Scientist: The target is G-type lectin S-receptor-like serine/threonine-protein kinase SD3-1 (SD31), from Arabidopsis thaliana.

Target sequence: EIQLGSKLVVGENTLWVSNNGDFALGFFNPPGLLNRFSIGIWFNSNSIPYDQRKVVWVAGAGVVVSDNSSYFELTRNGELVLFDSLLGVPVWNSKTNRFSVSSALLRDDGNLVLLKDREEIVWQSFG

Starting antibody Fv, numbered sequentially along each chain: VH: QVQLQESGPGLVKPSQTLSLTCSFSGFSFSTEGYYVGWIRQPSGKGLEWLAHISYSGFTNYNPSLKSRLTISKDTSKNQVSLKITSVTAADTAVYFCARIRNDWFRSYTAMDVWGQGTLVTVSS VL: DIQMTQSTSSLSASVGDRVTITCRASQSISNYLSWYQQKPGKAVKLLIYDASNLETGVPSRFSGSGSGTDYTLTISSLQQEDFATYFCQQYNNWPLTFGQGTKLEIK

Backbone model:
């Protein structure tokens, strides 16, 4: 379960992983781009070559940030925010700051969900 | 040990197609996430990146030359080839192939292994 | 296109000298920069990647530094085998581009 204030940063190679380990959420470099990174969810297997890996969801329909300590945060206000530190602006958010989000969860089916009271889904990546 | 070797025609007439082949060994193109690409150097001039290709076939081309370039691979032979159509004297250069690092979490890093280069002269 | 400029095309030095070679990008490249050494009759050799990381097998007398648009390659005590041409290259954006080179010659 992902707590409010949790953050992923480009270049740190940290991931949010589902409980059974089958799915990972993190920054990746989309094929064919330089110094451009998206937040995505993919099937978590080391046996798949990098250029054949399949991303099942991408934040903001594939919006990108630069490698300048850009980050993806579940804010204390309950929003998912993708922030480009080079530009100094957010490039995407979940628009959930009024949904009383208490936490997030990457489910074993690869769906990222935002939870109210740690049980009610108020936002989801597949929606 | 990682090795790349260029082969080409040496001499090509203007307006013809220049074909180059890079043969490589000592690394797994399919499992290590490398790209293989081409760089050229006209006599007394700087280096110019031309194109590169991944194992799965993703390609990038120098936009100033893209209409004349085709890069391709033969993974069963560990070869990458480059064609340049409609050559002129401006295409006379030493042509290098190189291995380019890549990984899932970051952009391309560097051209970490180069071939020795092969001279191609475009002359009537 | 990001233009890479090496303001010095040729540099004379003696064995034992400390040598610096500079490279300037036309816009910030976020340390996405490599340095190469080219000698006649030899394959081009990667020295430094990501602006400051020494490639495996490269002598520790080589170092890289800089940020933003301004980068340097330093050879702390020049050896006979270091006389060569040195190129910087950026990989921050397409197309990949190189500096024009700095030839390091024996004084």

Colleague: All the structures, and every verdict on binding, are computed rather than measured.

Scientist: What does VH S107->K, in CDR-H3, do?

Colleague: It makes a far poorer predicted binder. The serine hydrogen-bonds to target N29 and the backbone of N35, and rests against L34. The lysine cannot be placed reliably, so its contacts are unknown, but a long, charged side chain may not fit so close to this loop.

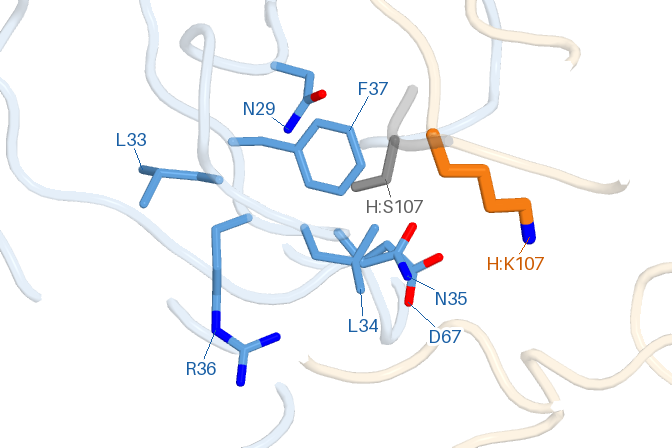
VH S107->K near target N29, L34 and N35, with the old side chain gray, the new one orange and target residues blue. In every panel, a dashed line is a polar contact in that particular model; a bond that most other predictions lack is treated as absent in the text.

Scientist: And VH S107->M?

Colleague: The modelled interaction again gets far weaker, with no dependable structure. Methionine is uncharged, which suggests that size is the problem it shares with lysine. The parent sequence stays unchanged.

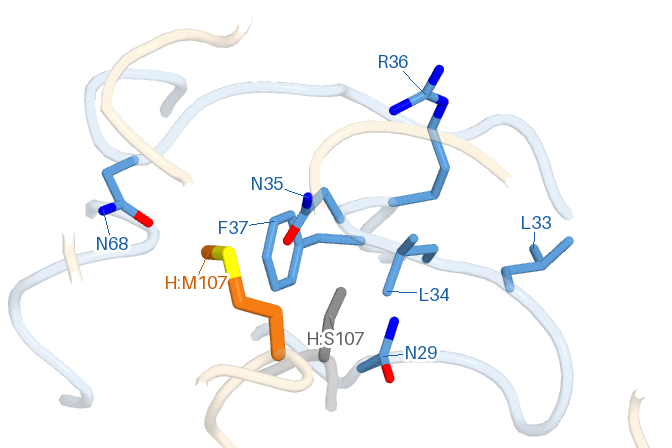
VH S107->M beside target N29, L34, N35 and N68.

Scientist: What about VL N93->L, in CDR-L3?

Colleague: Predicted binding stays about the same. Asparagine only grazes target L34, and leucine only grazes L34 and R36, so the position seems peripheral. New contacts elsewhere, including VH N102 with target Y50, bring no clear gain, and the edit is not kept.

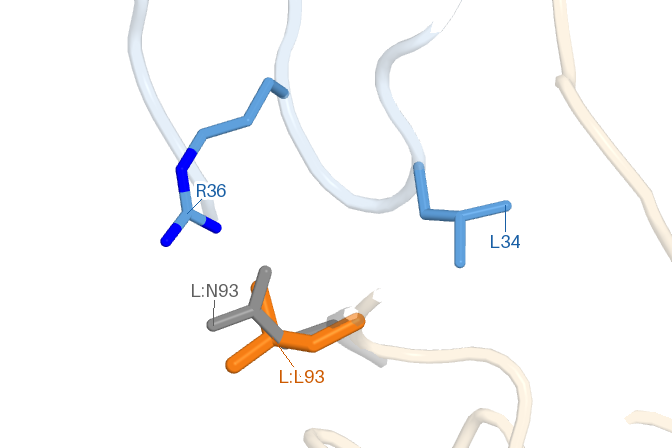
VL N93->L with target L34 and R36.

Scientist: How does VH S107->G fare?

Colleague: It is a far better predicted binder and becomes the parent sequence. Serine's hydrogen bonds and packing disappear, leaving just a light touch on target N29, so the contacts don't explain the gain. Given lysine and methionine, I would infer that space is tight here, or that CDR-H3 benefits from a backbone shape that glycine adopts easily.

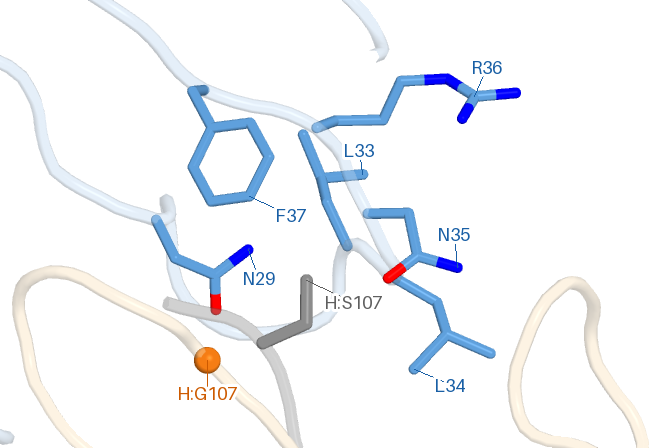
VH S107->G next to target N29, L34 and N35.

Scientist: What happens with VH F58->D, in CDR-H2?

Colleague: The modelled interaction is essentially unchanged, so the parent sequence stands. Phenylalanine lies against target P31 and G32, whereas aspartate hardly reaches them. The ring's packing apparently adds little overall.

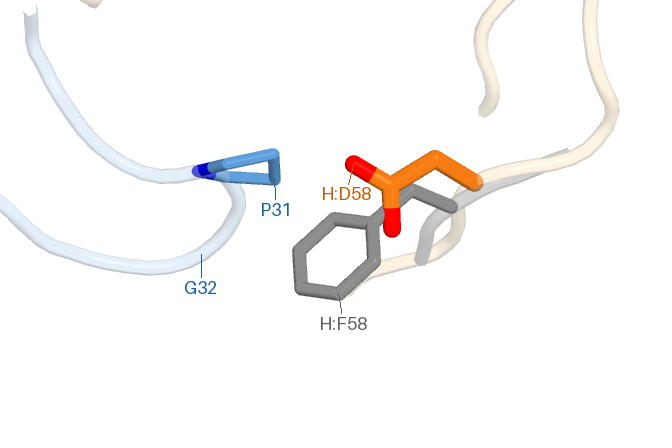
VH F58->D with target P31 and G32.

Scientist: And VH F58->I?

Colleague: The modelled interaction gets slightly stronger, and the edit is carried forward. Isoleucine keeps the contact with target P31 and packs against D51 instead of G32. Hydrogen bonds also appear from the VH Y108 backbone to target N35, and from VL Y32 to the backbone of target S66. The compact, branched side chain may let the wider interface settle better.

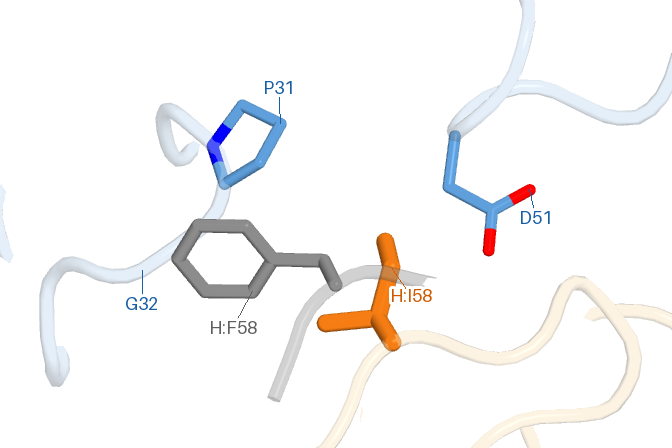
VH F58->I alongside target P31, G32 and D51.

Scientist: What does VH S56->N do in the same loop?

Colleague: It leaves predicted binding about level and is not kept. Serine hydrogen-bonds to target D51 and contacts Q52, while asparagine merely brushes P31. The binder shifts, bringing VH S30 and T31 against target P49 to D51 but losing other contacts, including VH F105 with target N13. These changes may cancel out.

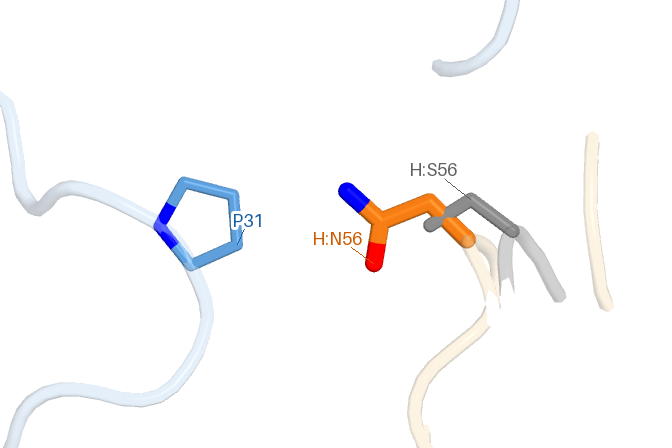
VH S56->N near target P31, with the old binder laid onto the new pose.

Scientist: How about VH S54->W, also in CDR-H2?

Colleague: This design is neither a better nor a poorer predicted binder. Serine scarcely meets target D51, whereas tryptophan packs against P31 and Y50. The pose moves, however, and target D51 trades its contacts with VH S56 and I58 for ones with VH S30. The parent sequence keeps its serine.

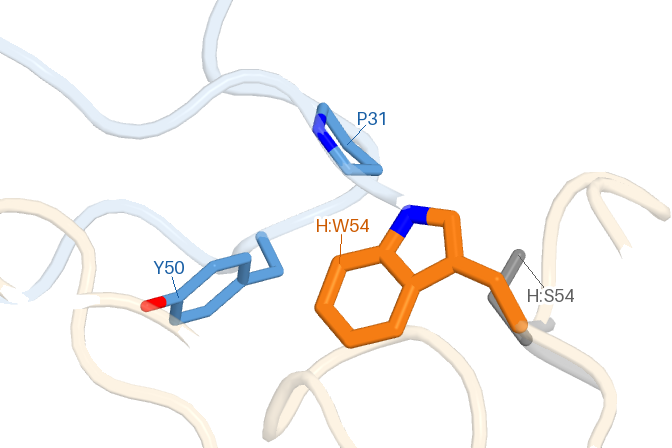
VH S54->W near target P31 and Y50, with the old binder superimposed on the new pose.

Scientist: And VH S54->R?

Colleague: Again the modelled interaction holds steady, and the edit is dropped. Arginine reaches target P31 and Y50 and forms a salt bridge with D51, which serine only grazes. But VH S56 and I58 lose their hold on that aspartate, so the charge pair may simply replace existing interactions.

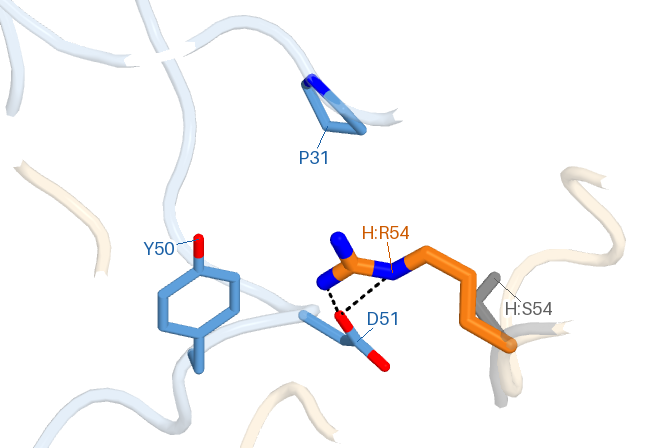
VH S54->R with target P31, Y50 and D51, the old binder overlaid on the new pose.

Scientist: What about VH S54->Y?

Colleague: That gives a slightly better predicted binder, the new parent sequence. Tyrosine packs against target P31 and hydrogen-bonds to D51, plausibly suiting a spot where a nonpolar ring lies near a carboxylate. VH S56 and I58 again let go of target D51, but VH Y55 now engages it, and VH Y35 hydrogen-bonds to the backbone of target G32. The gain may reflect this whole rearrangement.

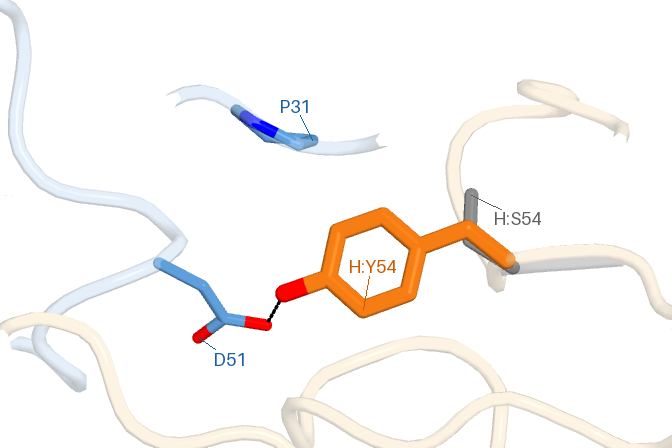
VH S54->Y beside target P31 and D51.

Scientist: What comes of VL W94->L, in CDR-L3?

Colleague: The modelled interaction gets far weaker, so tryptophan stays. It hydrogen-bonds to the backbone of target G32 and packs against G32 and L34, while leucine keeps only the L34 contact. VH Y54 and Y55 also lose interactions with target D51. Perhaps a flat ring here helps seat the binder in a way leucine cannot.

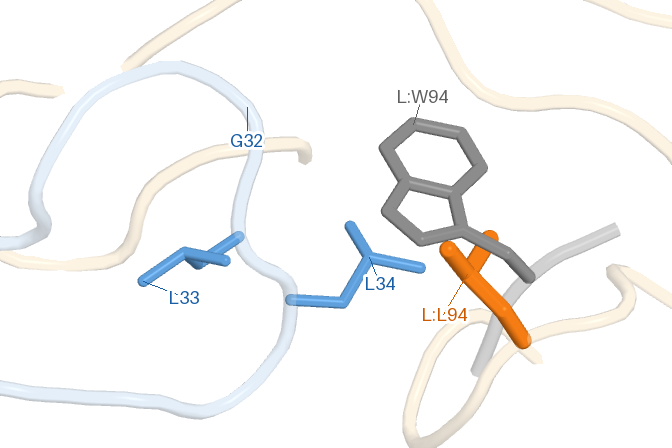
VL W94->L at target G32, L33 and L34.

Scientist: And VH N102->Y, in CDR-H3?

Colleague: Predicted binding is slightly stronger, and the edit joins the parent sequence. Asparagine makes only glancing contact with target N29. Tyrosine hydrogen-bonds to that residue's backbone and packs against both N29 and P31, so its longer reach probably puts more of this loop to use.

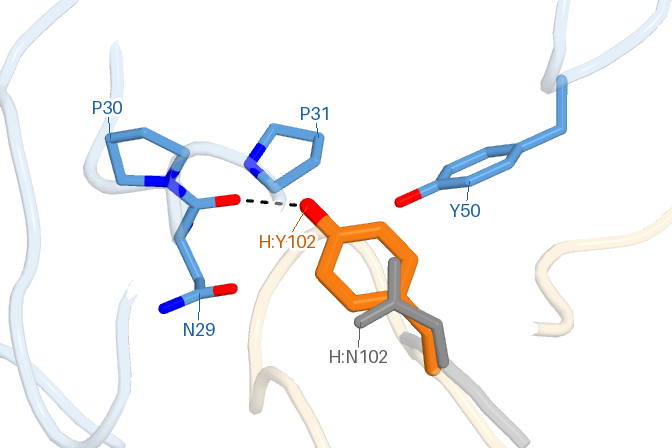
VH N102->Y with target N29, P30, P31 and Y50.

Scientist: How does VH Y55->N + VL N92->H do?

Colleague: It is a slightly poorer predicted binder, and neither edit is kept. At VH 55, packing against target D51 gives way to a hydrogen bond. At VL 92, histidine preserves the hydrogen bond to target N35 and adds packing. Further hydrogen bonds form elsewhere, so the contacts don't readily explain the decline, and neither edit can be blamed alone.

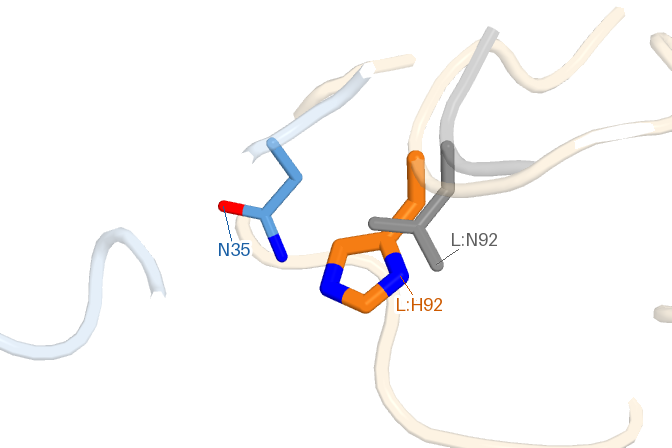
VL N92->H beside target N35.

Scientist: What about VL W94->H?

Colleague: The modelled interaction is about as strong as before, and the parent sequence stands. Like leucine, histidine packs against target L34 and lacks the hydrogen bond to G32. Since histidine is tolerated, an aromatic ring seems to matter more here than that bond.

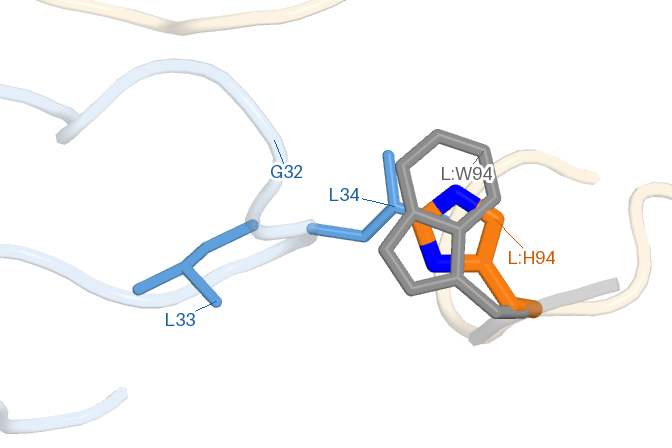
VL W94->H near target G32, L33 and L34.

Scientist: And VH E32->S + VL W94->Y?

Colleague: Together they make the modelled interaction slightly stronger, and both are carried forward. In CDR-H1, glutamate has no stable target contact, while serine lightly touches target D51 and Q52. The VL tyrosine keeps tryptophan's hydrogen bond to the target G32 backbone and its L34 contact, and also packs against G32. Removing a negative charge near target D51 could help, as could the new ring, but their effects cannot be separated.

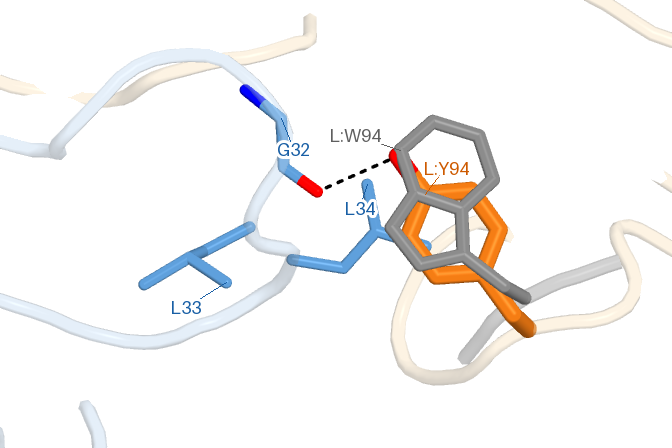
VL W94->Y with target G32, L33 and L34.

Scientist: What does VH Y54->F + VL Y32->L do?

Colleague: Predicted binding hardly moves, so the pair is not adopted. Phenylalanine keeps the contact with target P31 but cannot hydrogen-bond to D51. In CDR-L1, leucine still meets target N35 but loses tyrosine's packing and hydrogen bond with D67. Among other changes, VH R106 swaps its salt bridge with target D67 for a hydrogen bond to N68, and VH Y55 bonds to the target D51 backbone, which may compensate.

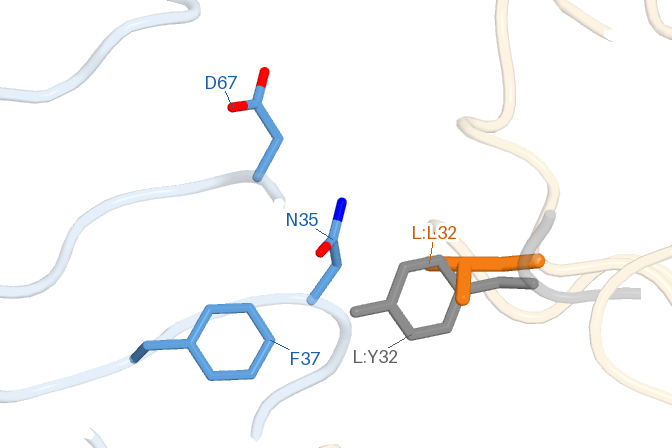
VL Y32->L near target N35, F37 and D67.

Scientist: Which design is best overall?

Colleague: The one with VH E32->S + VH S54->Y + VH F58->I + VH N102->Y + VH S107->G + VL W94->Y. It is a far better predicted binder than the start, and its interface is modelled with confidence.

Its sequence: VH: QVQLQESGPGLVKPSQTLSLTCSFSGFSFSTSGYYVGWIRQPSGKGLEWLAHIYYSGITNYNPSLKSRLTISKDTSKNQVSLKITSVTAADTAVYFCARIRYDWFRGYTAMDVWGQGTLVTVSS VL: DIQMTQSTSSLSASVGDRVTITCRASQSISNYLSWYQQKPGKAVKLLIYDASNLETGVPSRFSGSGSGTDYTLTISSLQQEDFATYFCQQYNNYPLTFGQGTKLEIK

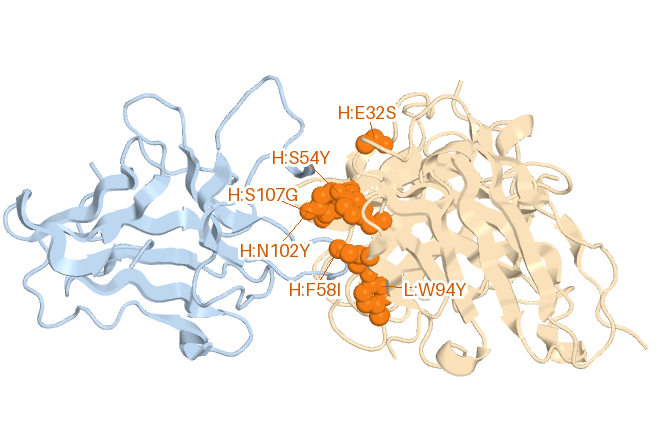
The whole final complex, with the target pale blue, the binder pale orange and side chains that differ from the start as orange spheres.

Scientist: So what does this target want from a binder?

Colleague: The predictions favor a close fit around the target loop from N29 to N35. Above all, that means glycine at VH 107, with smaller gains from tyrosine at VH 102, tyrosine at VH 54 and isoleucine at VH 58, all against target P31. At VL 94 they favor an aromatic ring against target L34.

VH W104 and F105 cover a largely aromatic patch around target W42 and Y50, and VH W104 pairs backbones with target N29. Neither is varied, so their importance is inferred from contacts alone. VL Y32 and N92 supply hydrogen bonds to target D67 and N35, respectively, though paired edits leave their individual worth uncertain.

The predictions argue against long side chains at VH 107 and leucine at VL 94. They also caution against judging an edit by one new bond, especially around target D51, where gaining one partner often means losing another.